The binder covered a helical face of an Hpt domain-containing protein from Microlunatus. Methionine and phenylalanine side chains formed a hydrophobic patch there, serines and small nonpolar residues extended the surface, and charged residues bordered it. All structures and binding changes described here were computed, and none was checked by measurement.

Target sequence: MGEHDAMMARFVHDYLELLDHRVSSIRHHLDQRNFMTAHVALLSLESTSVMVGAEELASAAGRLREAVEEGERDEVDDLMADVAGEAERTREQLGEGGTAPRADQPEP

Starting minibinder, 72 residues: MSEEIRRLIRPLAGLSDDVRVVVRVIEEALKEGDLSESEAAFILYVLLKESSRSGRRPERVKRLFRIFLRRP

The predicted pose of the binder on its target:
Amino acid sequence: MGEHDAMMARFVHDYLELLDHRVSSIRHHLDQRNFMTAHVALLSLESTSVMVGAEELASAAGRLREAVEEGERDEVDDLMADVAGEAERTREQLGEGGTAPRADQPEP
Amino acid sequence: MSEEIRRLIRPLAGLSDDVRVVVRVIEEALKEGDLSESEAAFILYVLLKESSRSGRRPERVKRLFRIFLRRP
Repeated sequence: MGEHDAMMARFVHDYLELLDHRVSSIRHHLDQRNFMTAHVALLSLESTSVMVGAEELASAAGRLREAVEEGERDEVDDLMADVAGEAERTREQLGEGGTAPRADQPEP
Repeated sequence: MSEEIRRLIRPLAGLSDDVRVVVRVIEEALKEGDLSESEAAFILYVLLKESSRSGRRPERVKRLFRIFLRRP
């Protein structure tokens, strides 16, 4: 197994192990109005979701991150719910099949 | 910070200002516990592999730069 495939396998495993905690942590930070801390956690969720190929979760995380950056407090609850819903779907898709996701869609 | 991470960061540090910014954000996320070692390692690995190639960057890499540099 090549270095890329080994690192990706470890990454996907740890991503799934951390996903529920990461989402709960973001919700907690927003509830506490710790927006700087929530912002960093959202960057991490968005970037790792891009890397694993979880496009819908990456998009939801990005929208919430942008709302936090712009101070759009009215939208935060709905956007947080979108993130939580997409995270649940991602966990089901990646965990249920027992197979790595199609995260590596770029050209060979 | 693990030796694997240091090994990946070393060649990245000399590339460009944008890469240095991304590396600093990743280092901070590791320190704060917002990224795991394996997640950071894979992101850094992909950045290193794509930065070693001339030409067009994959969309995934461009998106990482937009996220970390907060570009539209």

The binder's third helix laid Phe42 against target His4, Met7, Met8, Phe11 and Met51, and paired Glu39 with target Arg22. Its fourth helix covered target Ser47, Val50 and Met51. Each variant was made from the current lead, initially this design.

## Variant 1: Leu64Ala/Arg70Lys

Leu64Ala/Arg70Lys, in the fourth helix, was predicted to impair binding severely. Leu64 had rested on target Ser47 and Met51. Alanine still reached both, plus Val50, but probably filled the space less well. Lys70 lay near the like charge of target Arg65, so either edit could have contributed.

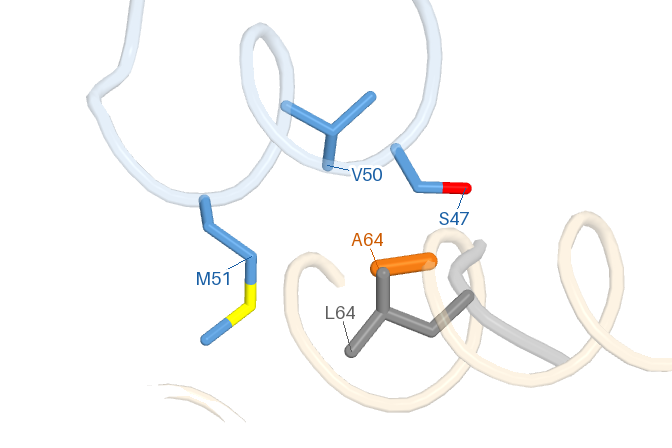
Leu64Ala, with the old side chain gray, the new one orange, and target Ser47, Val50 and Met51 blue. In every panel, a dashed line is a polar contact in that particular model; only those that persist from model to model count as bonds in the text.

## Variant 2: Ser38Gly/Phe42Leu

In the third helix, Ser38Gly/Phe42Leu was predicted to be deleterious. Glycine gave up serine's hydrogen bond to target Asp14 and its contact with Arg10, while leucine stayed on the hydrophobic patch but lost target His4. Lost contacts and glycine's tendency to loosen helices were both plausible causes.

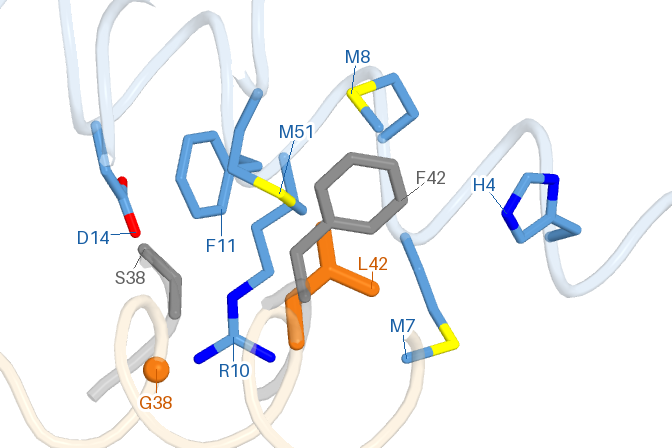
Ser38Gly/Phe42Leu beside target His4, Met7, Phe11 and Asp14.

## Variant 3: Arg60Lys

The fourth-helix edit Arg60Lys was predicted to be neutral and was not kept. Arginine had leaned on target Met51; lysine touched Val50 and hydrogen-bonded to the Met51 backbone. One long, positive side chain apparently stood in for the other.

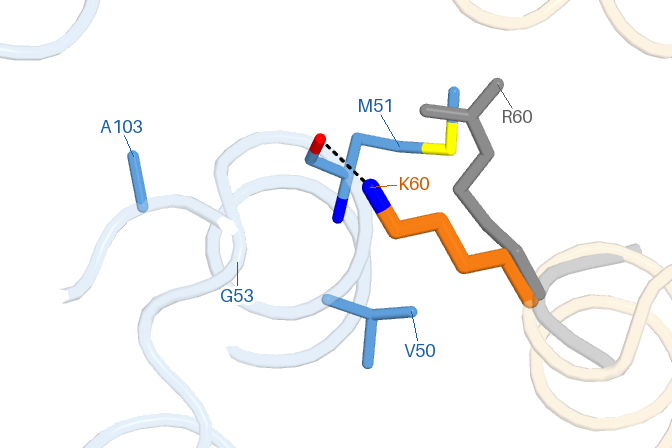
Arg60Lys near target Val50 and Met51.

## Variant 4: Arg63Met

Arg63Met, one turn farther along, was predicted to leave binding about the same, and the current lead stood. Methionine preserved the packing against target Val50 but could not form arginine's salt bridge with Glu55. That ion pair seemed to add little, as is common where water competes for the charges.

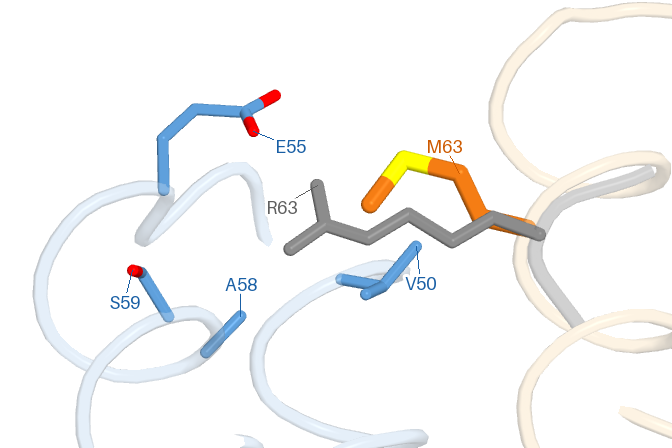
Arg63Met with target Val50 and Glu55.

## Variant 5: Tyr45Ile/Arg70Lys

Tyr45Ile/Arg70Lys was predicted to impair binding. From the third helix, Tyr45 had spanned target Glu3, His4 and Met7, whereas the shorter isoleucine reached only Met7. Lys70 settled against target Glu69, and binder Glu4 lost its salt bridge to target Arg10. Losing the broad ring was a plausible cause, though not an isolated one.

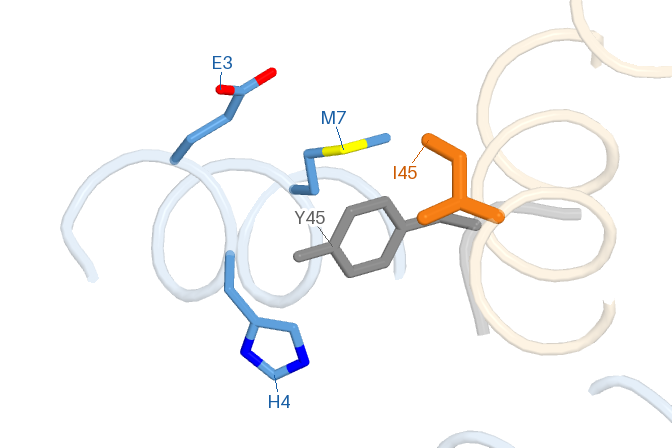
Tyr45Ile facing target Glu3, His4 and Met7.

## Variant 6: Leu35Trp/Arg70Phe

Together, Leu35Trp/Arg70Phe were predicted to be strongly deleterious. Leu35, in the loop before the third helix, had touched target Ser44. Tryptophan hydrogen-bonded to that serine and reached Thr48, but binder Asp34 lost its own backbone bond to Ser44 and its contact with target Val40. Phe70 found no lasting partner. The bulky indole may have displaced the loop.

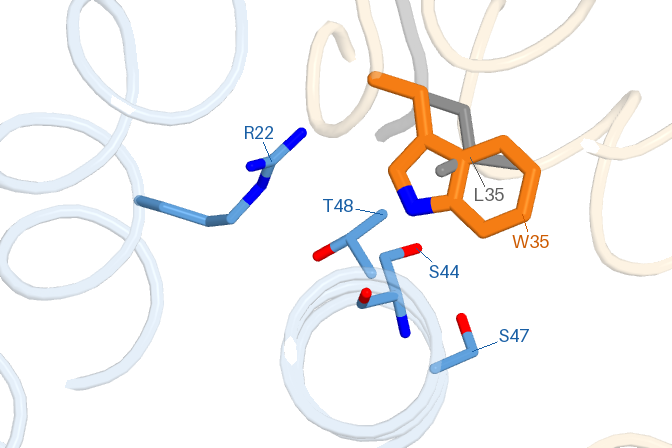
Leu35Trp among target Arg22, Ser44, Ser47 and Thr48.

## Variant 7: Ala41Lys/Arg63Ala

The combination Ala41Lys/Arg63Ala was predicted to impair binding. Binder position 41, in the third helix, only grazed target Met7 with either side chain. Ala63 kept target Val50 and lost Glu55. Since methionine had shed that salt bridge without apparent cost, alanine's small size or the new lysine seemed a likelier cause.

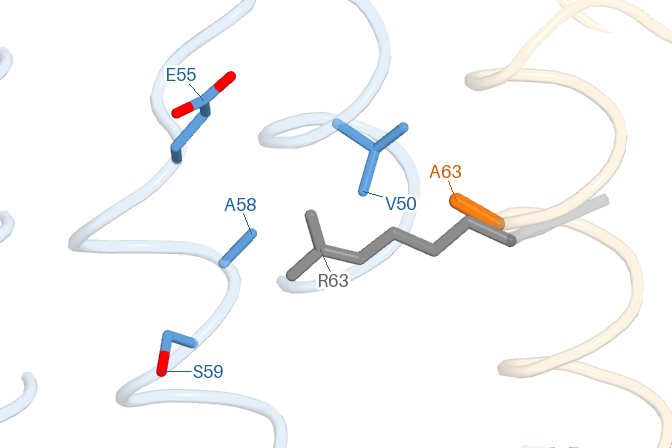
Arg63Ala beside target Val50 and Glu55.

## Variant 8: Ile67Asn

Ile67Asn, in the fourth helix, was predicted to impair binding greatly. Isoleucine had lain against target Glu46. Asparagine touched target Leu43 and hydrogen-bonded to Glu46 and Arg65, while binder Asp34 lost its backbone bond to target Ser44. The new bonds probably failed to repay the cost of stripping water from an amide and removing nonpolar bulk.

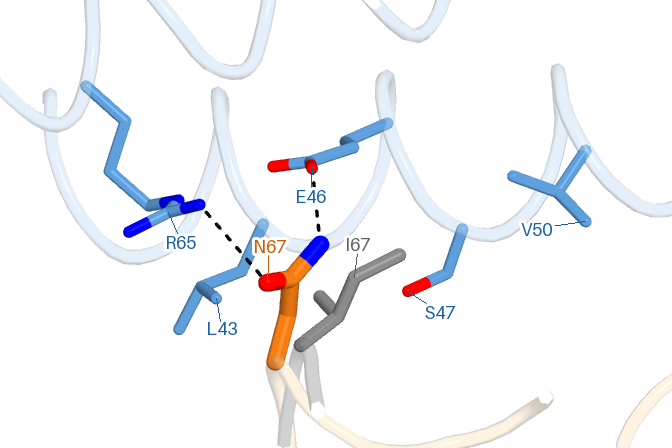
Ile67Asn with target Leu43, Glu46 and Arg65.

## Variant 9: Arg60Leu/Phe68Lys

Arg60Leu/Phe68Lys was predicted to be highly deleterious. These fourth-helix positions had contacted target Met51 and Ser47, respectively. The variant could not be placed reliably on the target, so no new contacts were available to explain the result or separate the edits.

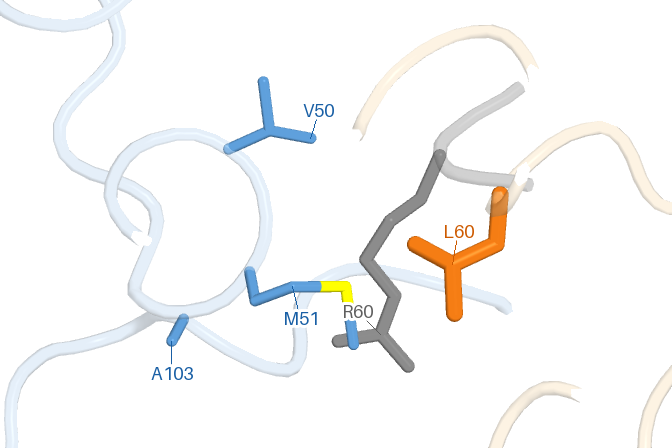
Arg60Leu near target Val50 and Met51, with the variant laid onto the earlier design's pose.

## Variant 10: Glu39His/Arg63Ala

Glu39His/Arg63Ala was predicted to impair binding sharply. In the third helix, Glu39 had fitted against target Phe11 and Thr48 while forming a salt bridge with Arg22. Histidine added contacts with target Asp14 and Tyr15 but offered Arg22 only a hydrogen bond, and Ala63 again lost target Glu55. The missing negative charge may have outweighed the added contacts.

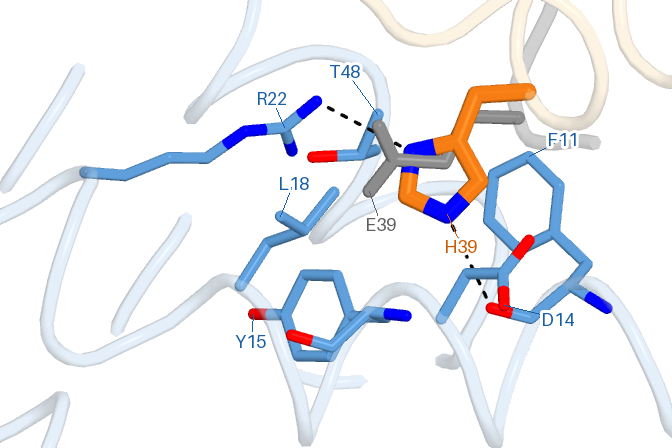
Glu39His among target Phe11, Asp14, Tyr15, Arg22 and Thr48.

## Variant 11: Val46Ala

The third-helix edit Val46Ala was predicted to be deleterious. Valine had pressed against target Met51, which alanine scarcely reached, and neighboring binder Tyr45 lost contact with target Glu3. Valine's two additional carbons probably helped to bury the methionine.

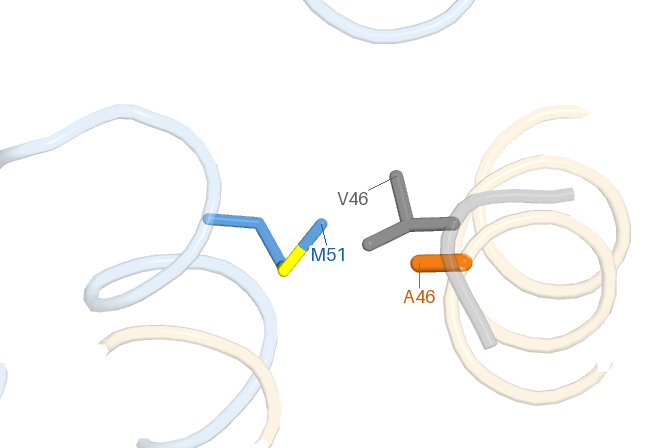
Val46Ala opposite target Met51.

## Variant 12: Glu39Leu

Glu39Leu was predicted to be severely deleterious. No dependable bound arrangement emerged, leaving leucine's contacts unknown. Although similar to glutamate in size, it could not pair with target Arg22. Taken with the histidine variant, this suggested that the position needed its carboxylate.

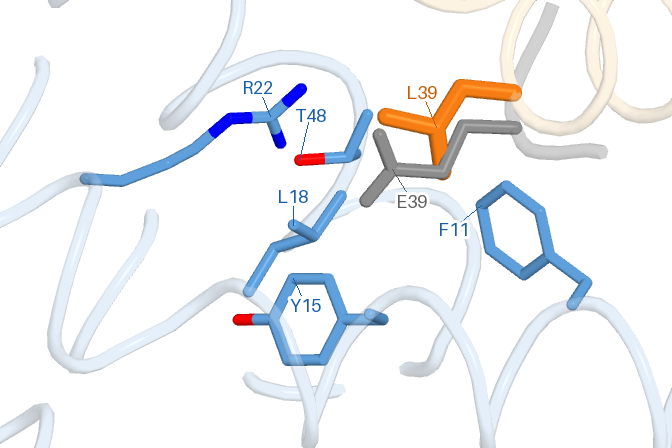
Glu39Leu with target Phe11, Arg22 and Thr48.

## Variant 13: Arg71Tyr

Arg71Tyr, in the loop after the fourth helix, was predicted to improve binding, and this variant became the current lead. Arginine had made no persistent contact. Tyrosine lay across target Val40 and Leu43 and hydrogen-bonded to Ser44, its ring and hydroxyl apparently suiting this mixed surface. Binder Ile67 also gained target Leu43 and Ser47, and binder Ile43 reached target Met51.

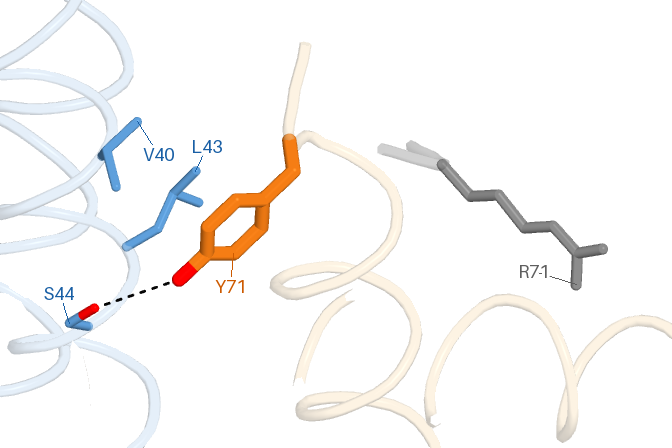
Arg71Tyr beside target Val40, Leu43 and Ser44, with the old binder laid onto the new pose.

## Variant 14: Ser36Thr/Phe68Leu

Ser36Thr/Phe68Leu was predicted to be beneficial, and both edits joined Tyr71 in the current lead. Loop residue Ser36 had brushed target Asp14 and Leu18, and threonine brushed only Leu18. In the fourth helix, Leu68 made less contact with target Ser47 than phenylalanine had. These contacts did not explain the gain.

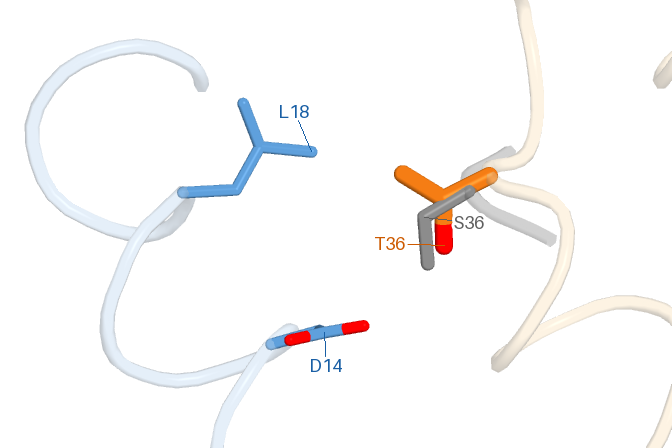
Ser36Thr near target Asp14 and Leu18.

## Variant 15: Ala41Glu/Tyr45Ile

In the third helix, Ala41Glu/Tyr45Ile was predicted to impair binding greatly. Glu41, like alanine, only skimmed target Met7, while Ile45 again surrendered target Glu3 and His4. Binder Glu4 lost target Arg10, and binder Asp34 lost target Val40 and Ser44. Both isoleucine variants pointed to a role for the tyrosine ring, although each carried a second edit.

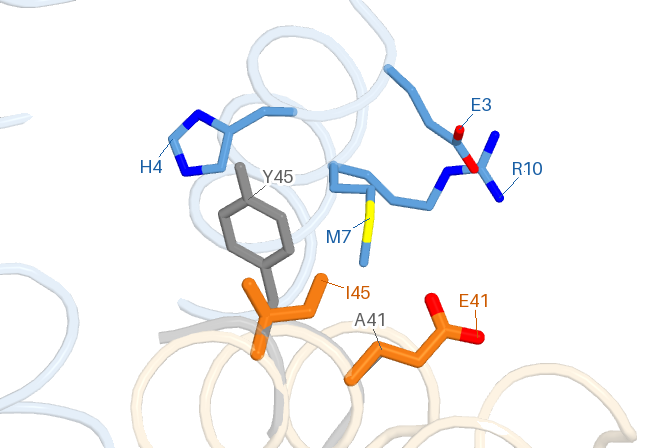
Ala41Glu/Tyr45Ile with target Glu3, His4, Met7 and Arg10.

## Variant 16: Phe42Leu/Ile43Leu

The adjacent edits Phe42Leu/Ile43Leu were predicted to be strongly deleterious. Both third-helix positions kept their target partners: Met7, Met8, Phe11 and Met51 for the first, and Met51 for the second. However, binder Ser38 no longer packed against target Asp14, and binder Arg60 lost the hydrogen bond to the target Met51 backbone that it made in the current lead. Altered side-chain shapes may have shifted the fit.

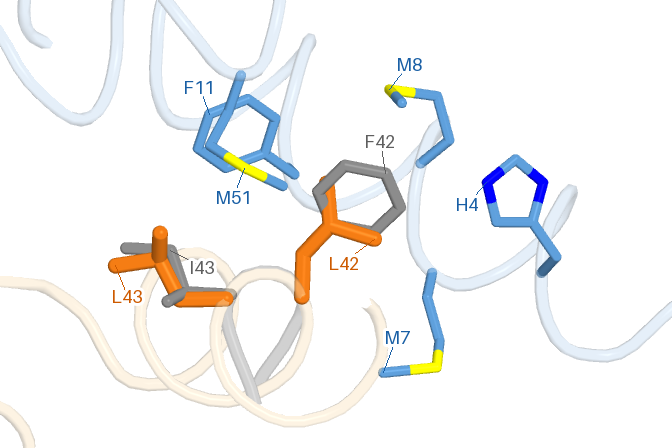
Phe42Leu/Ile43Leu against target Met7, Met8, Phe11 and Met51.

## Variant 17: Phe42Leu

On its own, Phe42Leu was predicted to impair binding severely. Leucine met the same target residues as phenylalanine, yet the same losses recurred at binder Ser38 and Arg60. This edit therefore sufficed for a large penalty. The flat aromatic ring probably fitted among the target's methionines and Phe11 more closely than a branched side chain could.

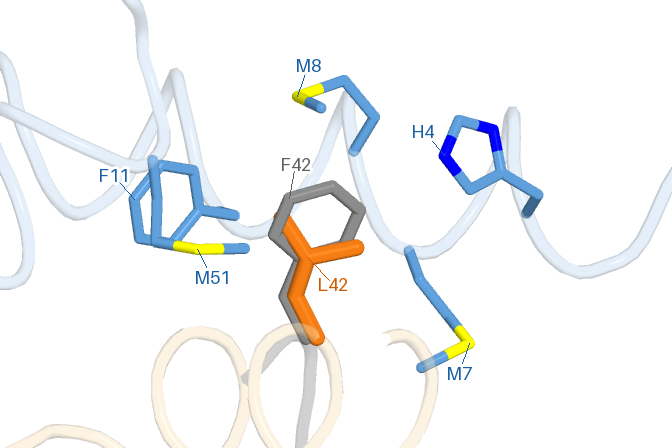
Phe42Leu amid target Met7, Met8, Phe11 and Met51.

## Variant 18: Leu64Ala

Leu64Ala alone was predicted to be highly deleterious. Alanine still touched target Ser47 and Met51, but contacts shifted elsewhere: binder Asp34 lost target Val40 and Ser44, while binder Thr36 gained a hydrogen bond to target Asp14. Leucine's bulk probably helped to seat the binder, which would also account for variant 1.

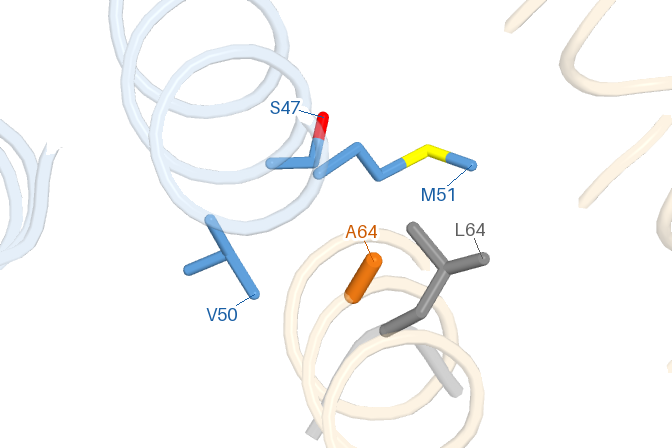
Leu64Ala facing target Ser47, Val50 and Met51.

## Variant 19: Arg70Lys

By itself, Arg70Lys was predicted to be neutral and was not adopted. From the fourth helix, both side chains lay against target Leu43 and Arg65, close to the latter's positive charge, and formed a salt bridge with Glu69. This equivalence suggested that the accompanying edits had caused the losses in variants 1 and 5, although those came from an earlier lead.

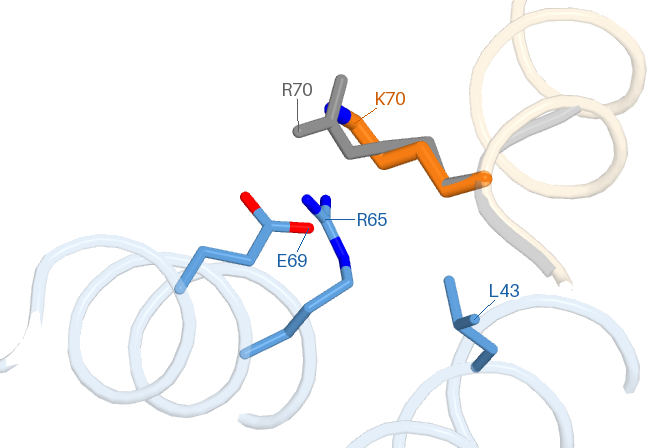
Arg70Lys with target Leu43, Arg65 and Glu69.

## The final design and the target's preferences

Variant 14 was the best design overall. It carried Ser36Thr/Phe68Leu/Arg71Tyr, which together were predicted to improve binding greatly over the start, and its interface was modelled with confidence.

Final sequence: MSEEIRRLIRPLAGLSDDVRVVVRVIEEALKEGDLTESEAAFILYVLLKESSRSGRRPERVKRLFRILLRYP

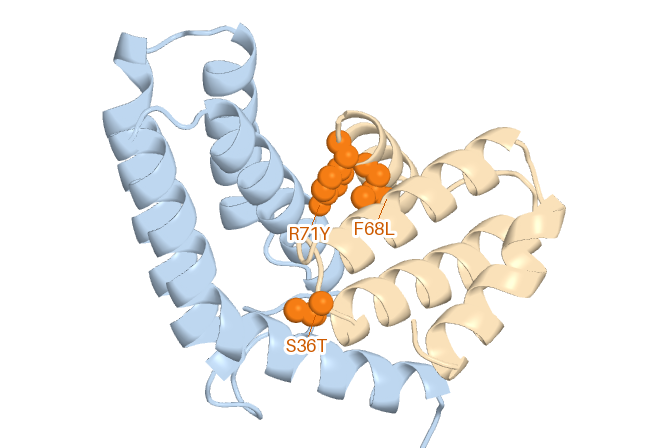
The final complex, with the target pale blue, the binder pale orange, and the Ser36Thr/Phe68Leu/Arg71Tyr side chains as orange spheres.

The predictions favored a well-filled hydrophobic center: aromatic Phe42 on target Met7, Met8, Phe11 and Met51, Val46 and Leu64 around target Met51, and nonpolar Ile67 beside target Leu43, Glu46 and Ser47. Around it, they favored acidic Glu39 opposite target Arg22 and Tyr71 over target Val40, Leu43 and Ser44. Support for binder Leu35, Ser38 and Tyr45, and for Thr36 with Leu68, came only from paired edits.

The binder's margins appeared more tolerant, accepting lysine at 60 or 70 and methionine at 63. The predictions argued against shrinking the central side chains, removing the charge at 39, or putting a polar amide at 67, even when the replacement kept the same neighbors or added hydrogen bonds.